Engineer: The target is a topoisomerase C-terminal repeat-containing protein from Arsenophonus sp.

Target sequence: IGQNLKIDTATTHQTGSAMCCPNCDKALLDKPKLVVCEAQCGFKIWKTVCEKTLTTKQVETLVKKGKTGIIKGFKSKAGKNFDAALILKDKTTGAIKFEFENNREIT

Starting minibinder: SDAVDYAISFARNIVGESLSPKVLKEIIDAVRNRDKAKAIAIAREGLKDKPPLADDFIDQVEDL

Analyst: The structures are models, so every effect on binding described here is a prediction rather than a measurement.

Engineer: What does P52L do?

Analyst: It gives a large predicted gain and becomes the parent. Pro52, in the binder's fourth helix, rests against target Ala78, while leucine reaches both Ala78 and Lys77. The longer nonpolar side chain probably covers more of this target loop, including the hydrocarbon stem of the lysine.

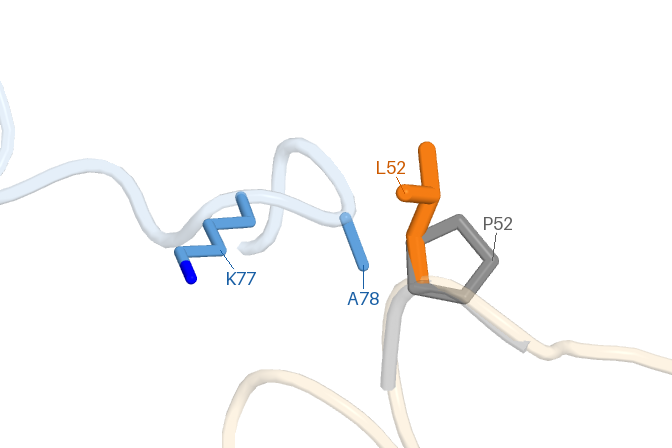
P52L beside target Lys77 and Ala78, with the old side chain gray, the new one orange and target residues blue. These views use one predicted model apiece and draw its polar contacts as dashes; the text goes by what most predictions agree on, which may be fewer bonds.

Engineer: How about I14L/D56K/Q60V?

Analyst: That candidate is a far poorer predicted binder, with no reliable placement on the target. In the parent, Ile14 lies against target Lys80, Phe82 and Phe100, Asp56 hydrogen-bonds to target Ser76 and the backbone of Lys77 and Ala78, and Gln60 makes a backbone hydrogen bond with target Lys97. Lysine cannot accept hydrogen bonds as aspartate does, which makes D56K a suspect, but the mutations come together and blame cannot be assigned.

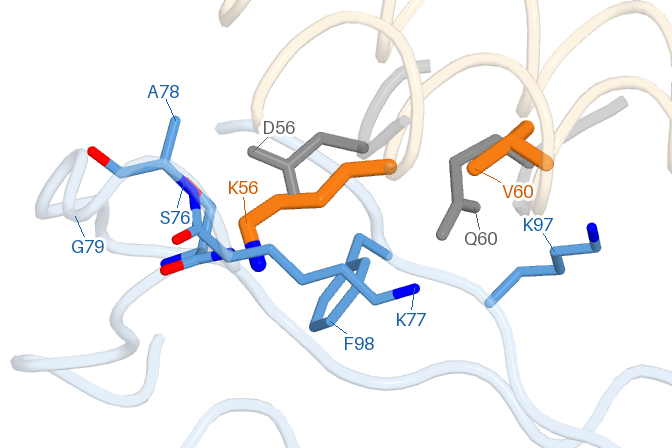
D56K and Q60V overlaid on the parent's pose, near target Ser76, Lys77, Ala78 and Lys97.

Engineer: And A3L, in the first helix?

Analyst: Predicted binding is essentially unchanged, so the parent stays. Ala3 only grazes target Lys89, and leucine settles against it, while binder Arg12 loses its packing with target Glu105. The changes may offset each other, or both may matter little.

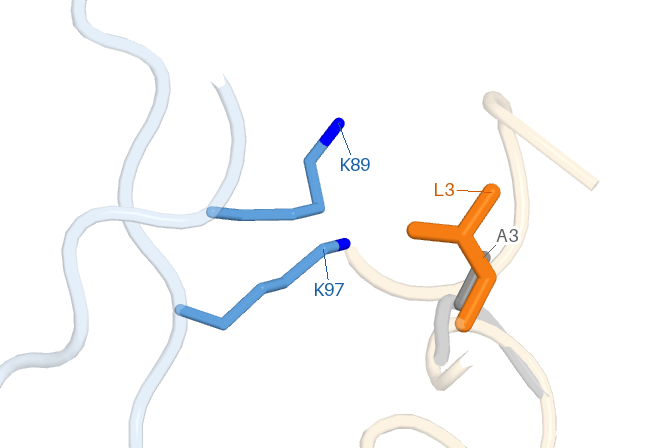
A3L with target Lys89 and Lys97.

Engineer: What happens with Y6N?

Analyst: It is predicted to diminish binding sharply. Tyr6 lays its ring against Ile87 and Lys97 on the target's strands, and with asparagine the complex has no dependable arrangement. A short polar side chain probably cannot replace that broad surface.

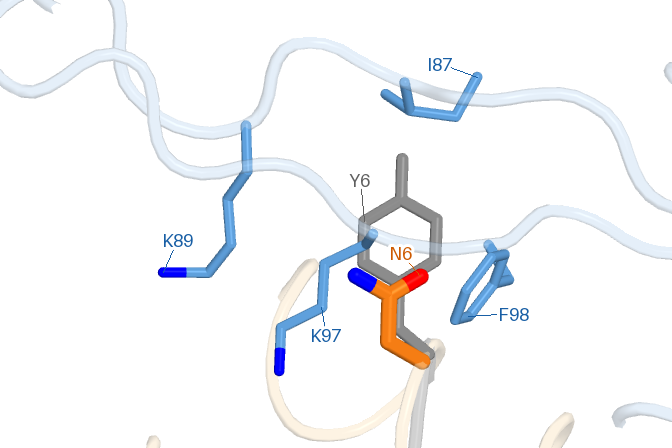
Y6N superimposed on the parent's pose, with target Ile87, Lys89, Lys97 and Phe98.

Engineer: How does D55F fare?

Analyst: It brings a large predicted loss. Asp55, in the fourth helix, just brushes target Lys77. Phenylalanine finds no lasting partner, although binder Tyr6 picks up target Lys89. The contacts do not explain so large a drop, though an exposed hydrophobic ring may be unfavorable here.

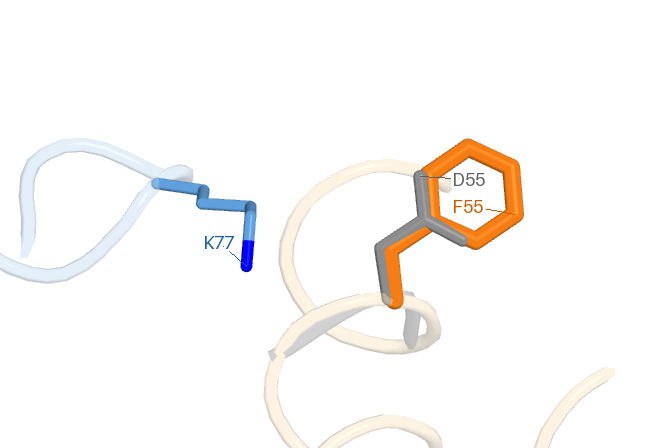
D55F beside target Lys77.

Engineer: What about D59G, a turn further along?

Analyst: This is a much poorer predicted binder. Asp59 forms a salt bridge with target Lys77, and glycine makes no consistent contact. Elsewhere, binder Ser9 meets target Asn103, and binder Arg12 loses its packing with target Glu105. The lost charge pair is a likely cause, and glycine's flexibility may also weaken the helix.

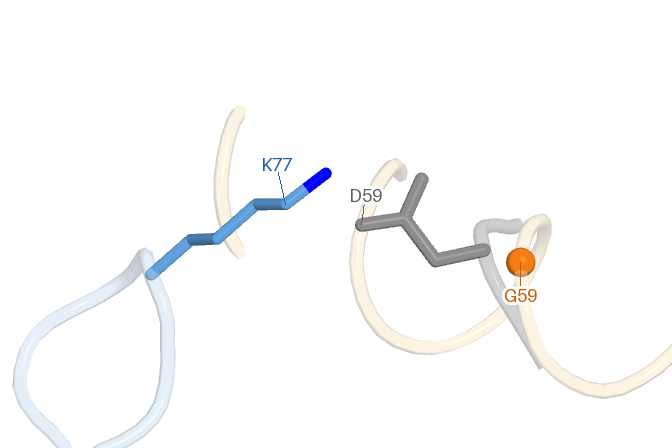
D59G beside target Lys77.

Engineer: What comes of N13W?

Analyst: A steep predicted loss. Asn13, in the first helix, sits against target Phe100, whereas the tryptophan candidate has no trustworthy docked position. An aromatic neighbor might seem to suit phenylalanine, but the bulky indole probably does not fit.

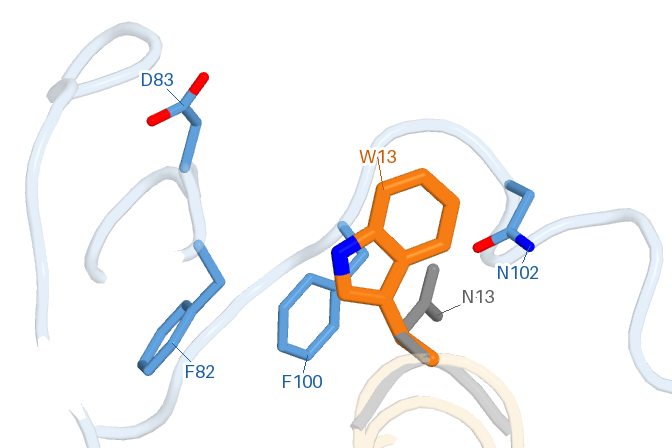
N13W among target Phe82, Asp83, Phe100 and Asn102.

Engineer: And its neighbor, with I14V?

Analyst: That is predicted to boost binding, and it joins P52L in the new parent. Valine keeps isoleucine's contacts with target Lys80, Phe82 and Phe100. Binder Tyr6 gains contact with target Lys89, while binder Asp63 loses a salt bridge to that lysine. Trimming a methyl group may let the helix seat more comfortably, though the contacts do not establish this.

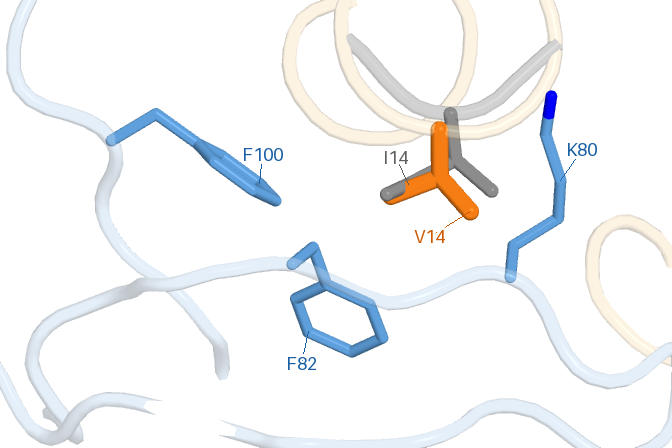
I14V with target Lys80, Phe82 and Phe100.

Engineer: What does Y6Q/E17L/D56E give?

Analyst: A far poorer predicted binder, whose position on the target is uncertain. The candidate removes the Tyr6 ring from target Ile87, Lys89 and Lys97, and gives up the salt bridge from Glu17 to target Lys80. It also lengthens Asp56, which could misalign the hydrogen bonds to the target's Ser76 to Ala78 stretch. Any of these could contribute.

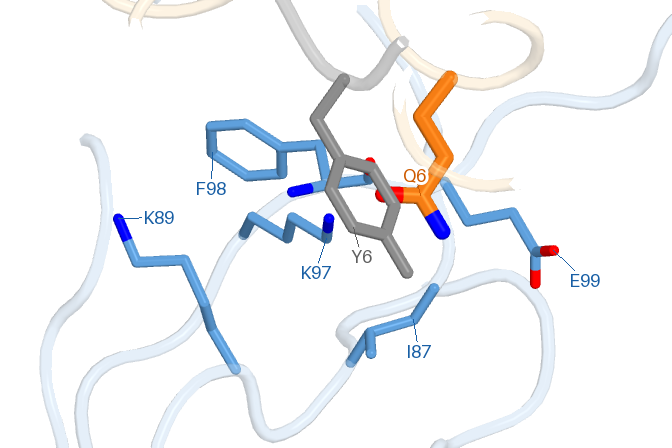
Y6Q near target Ile87, Lys89, Lys97, Phe98 and Glu99.

Engineer: How does R12H compare with the parent?

Analyst: The two are about level in predicted binding, and the mutation is not kept. Arg12 in the first helix now hardly reaches target Glu105, and histidine leans on target Ile106 instead. Trading one peripheral contact for another appears to matter little.

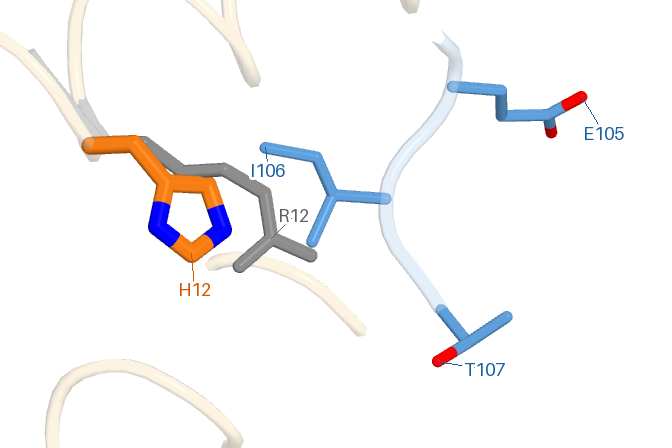
R12H with target Glu105, Ile106 and Thr107.

Engineer: What about D56L?

Analyst: The predicted loss is large, and no convincing complex emerges. Leucine is close to aspartate in size, but its side chain cannot hydrogen-bond to target Ser76 or the backbone of Lys77 and Ala78. With no other mutation present, this suggests that the polar grip of Asp56 is central to the interface.

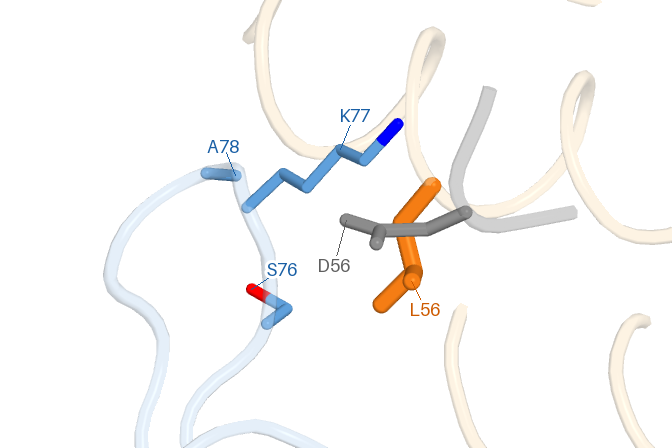
D56L beside target Ser76, Lys77 and Ala78.

Engineer: And A3V/R12H/L53M?

Analyst: It is a better predicted binder, and all three mutations pass into the parent. Val3, like alanine, only skims target Lys89. His12 again contacts target Ile106, and Met53 keeps leucine's contact with target Ala78 but drops the one with Lys80. Binder Asp5 and Ile8 now also rest on target Thr107, so a closer fit along the first helix may help. R12H alone makes no clear difference, and no single mutation can take the credit.

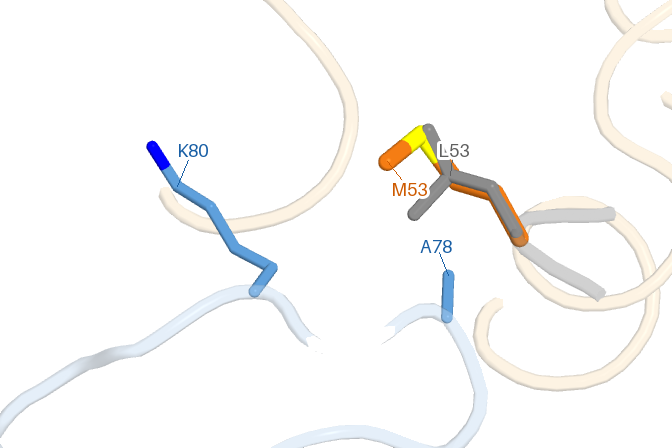
L53M with target Ala78 and Lys80.

Engineer: What is the effect of F10E?

Analyst: It is predicted to diminish binding greatly. Phe10, midway along the first helix, nestles against target Phe98 and Phe100, and the glutamate candidate has no well-defined binding mode. The mutation removes aromatic packing and would probably bury a charge against nonpolar rings.

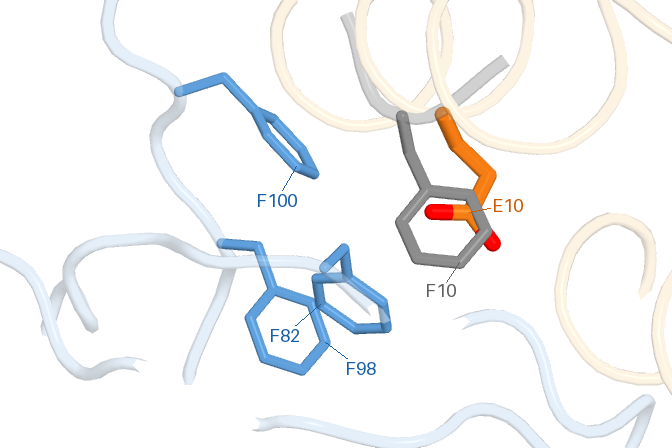
F10E laid onto the parent's pose, with target Phe82, Phe98 and Phe100.

Engineer: How about V14D?

Analyst: That makes a much poorer predicted binder, with no reliable docking. Val14 touches target Lys80, Phe82 and Phe100. Aspartate might in principle pair with the lysine, but stripping water from it beside the phenylalanines is probably too costly. Since valine improves on isoleucine, the site seems to favor a side chain that is both compact and nonpolar.

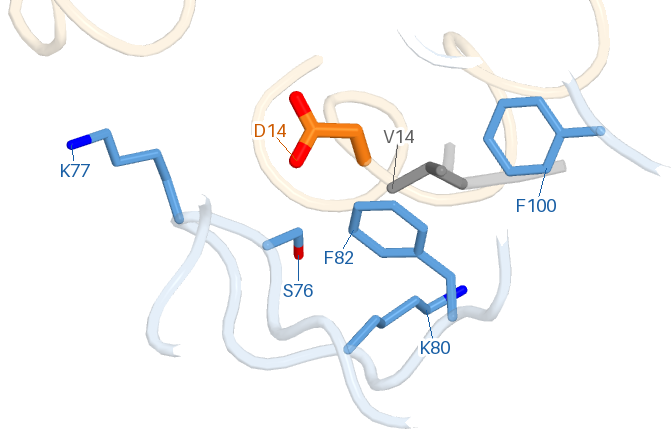
V14D with target Ser76, Lys77, Lys80, Phe82 and Phe100.

Engineer: What does D55S do?

Analyst: It leaves predicted binding about where it is, and the parent stands. Serine hydrogen-bonds to target Lys77, which Asp55 scarcely contacts, while binder Ile8 slips off target Thr107. The negative charge here appears dispensable, so the loss with D55F more likely reflects phenylalanine's bulk or hydrophobicity.

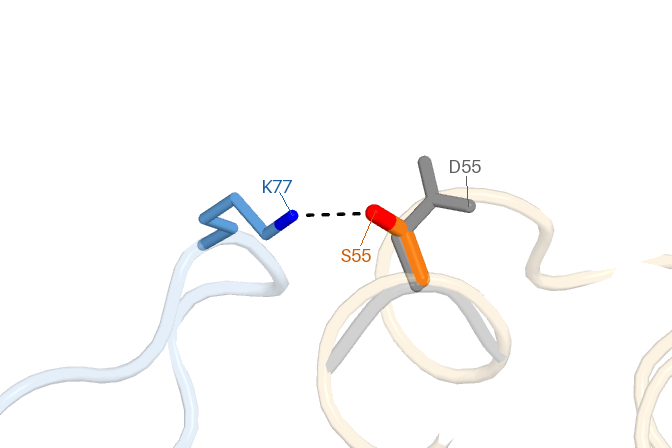
D55S beside target Lys77.

Engineer: And D5T/R32L/D59E?

Analyst: The result is a predicted loss, so none is retained. Thr5 gives up the contact that Asp5 has with target Thr107, and binder Ile8 loses that partner too. In the second helix, Arg32 lightly touches target Ile106 and Thr107, but leucine has no persistent contact. Glu59 preserves the salt bridge to target Lys77. Loosening around Thr107 is a plausible cause, though the mutations cannot be separated.

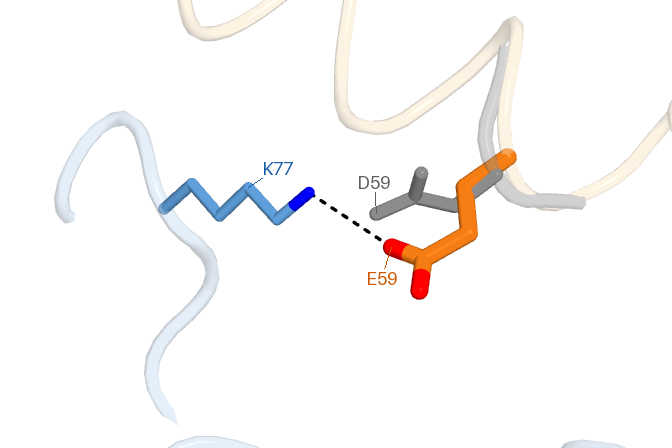
D59E beside target Lys77.

Engineer: How does S9E/H12W/D55S fare?

Analyst: It is a poorer predicted binder and is set aside. Ser9 hydrogen-bonds to target Asn103, whereas glutamate lies against target Phe100. Trp12 keeps histidine's contact with target Ile106, and Ser55 again bonds to target Lys77. Binder Asp5 and Ile8 leave target Thr107, and binder Asn13 loses its hydrogen bond to target Asn102. Because D55S alone is roughly neutral, the larger side chains at 9 and 12 may be displacing the first helix.

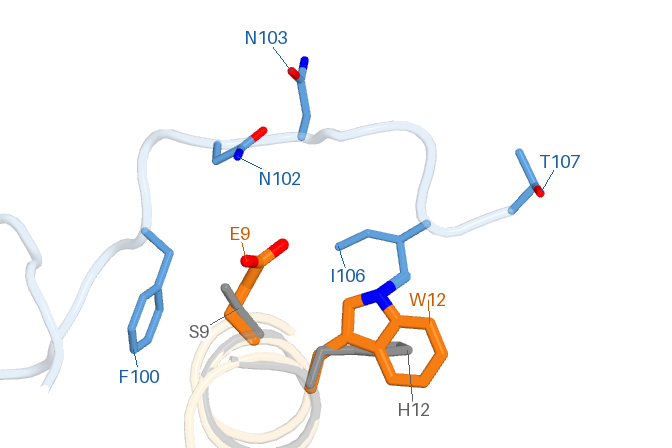
S9E and H12W with target Phe100, Asn102, Asn103, Ile106 and Thr107.

Engineer: Which design comes out best overall?

Analyst: The one carrying A3V/R12H/I14V/P52L/L53M. It is a far better predicted binder than the starting design, and its interface is modeled with confidence.

Final sequence: SDVVDYAISFAHNVVGESLSPKVLKEIIDAVRNRDKAKAIAIAREGLKDKPLMADDFIDQVEDL

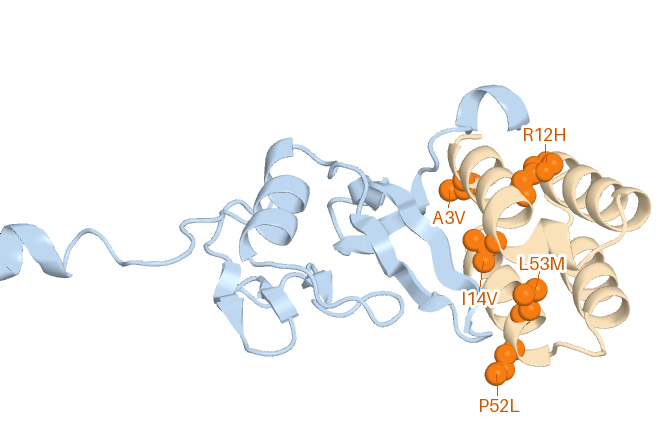
The final complex, with the target pale blue, the binder pale orange and side chains that differ from the start as orange spheres.

Engineer: What does this target want from a binder?

Analyst: On the first helix, the predictions favor a nonpolar face: Tyr6 against target Ile87 and Lys97, Phe10 against target Phe98 and Phe100, and a compact Val14 against target Lys80, Phe82 and Phe100. Modest polar residues beside it, Ser9 and Asn13, hydrogen-bond to target Asn103 and Asn102.

On the fourth helix, they favor Leu52 over the target's Lys77 and Ala78, Asp56 bonding to target Ser76 and the adjoining backbone, and an acidic residue at 59 paired with target Lys77. Binder Glu17 and Asp63 also pair with target Lys80 and Lys97, though neither is tested alone. Binder positions 3 and 12 allow some variation, and 55 accepts aspartate or serine.

The predictions argue against charge at binder positions 10 and 14, a small polar residue at 6, bulky aromatics at 13 and 55, glycine at 59, and giving up the hydrogen bonds of Asp56.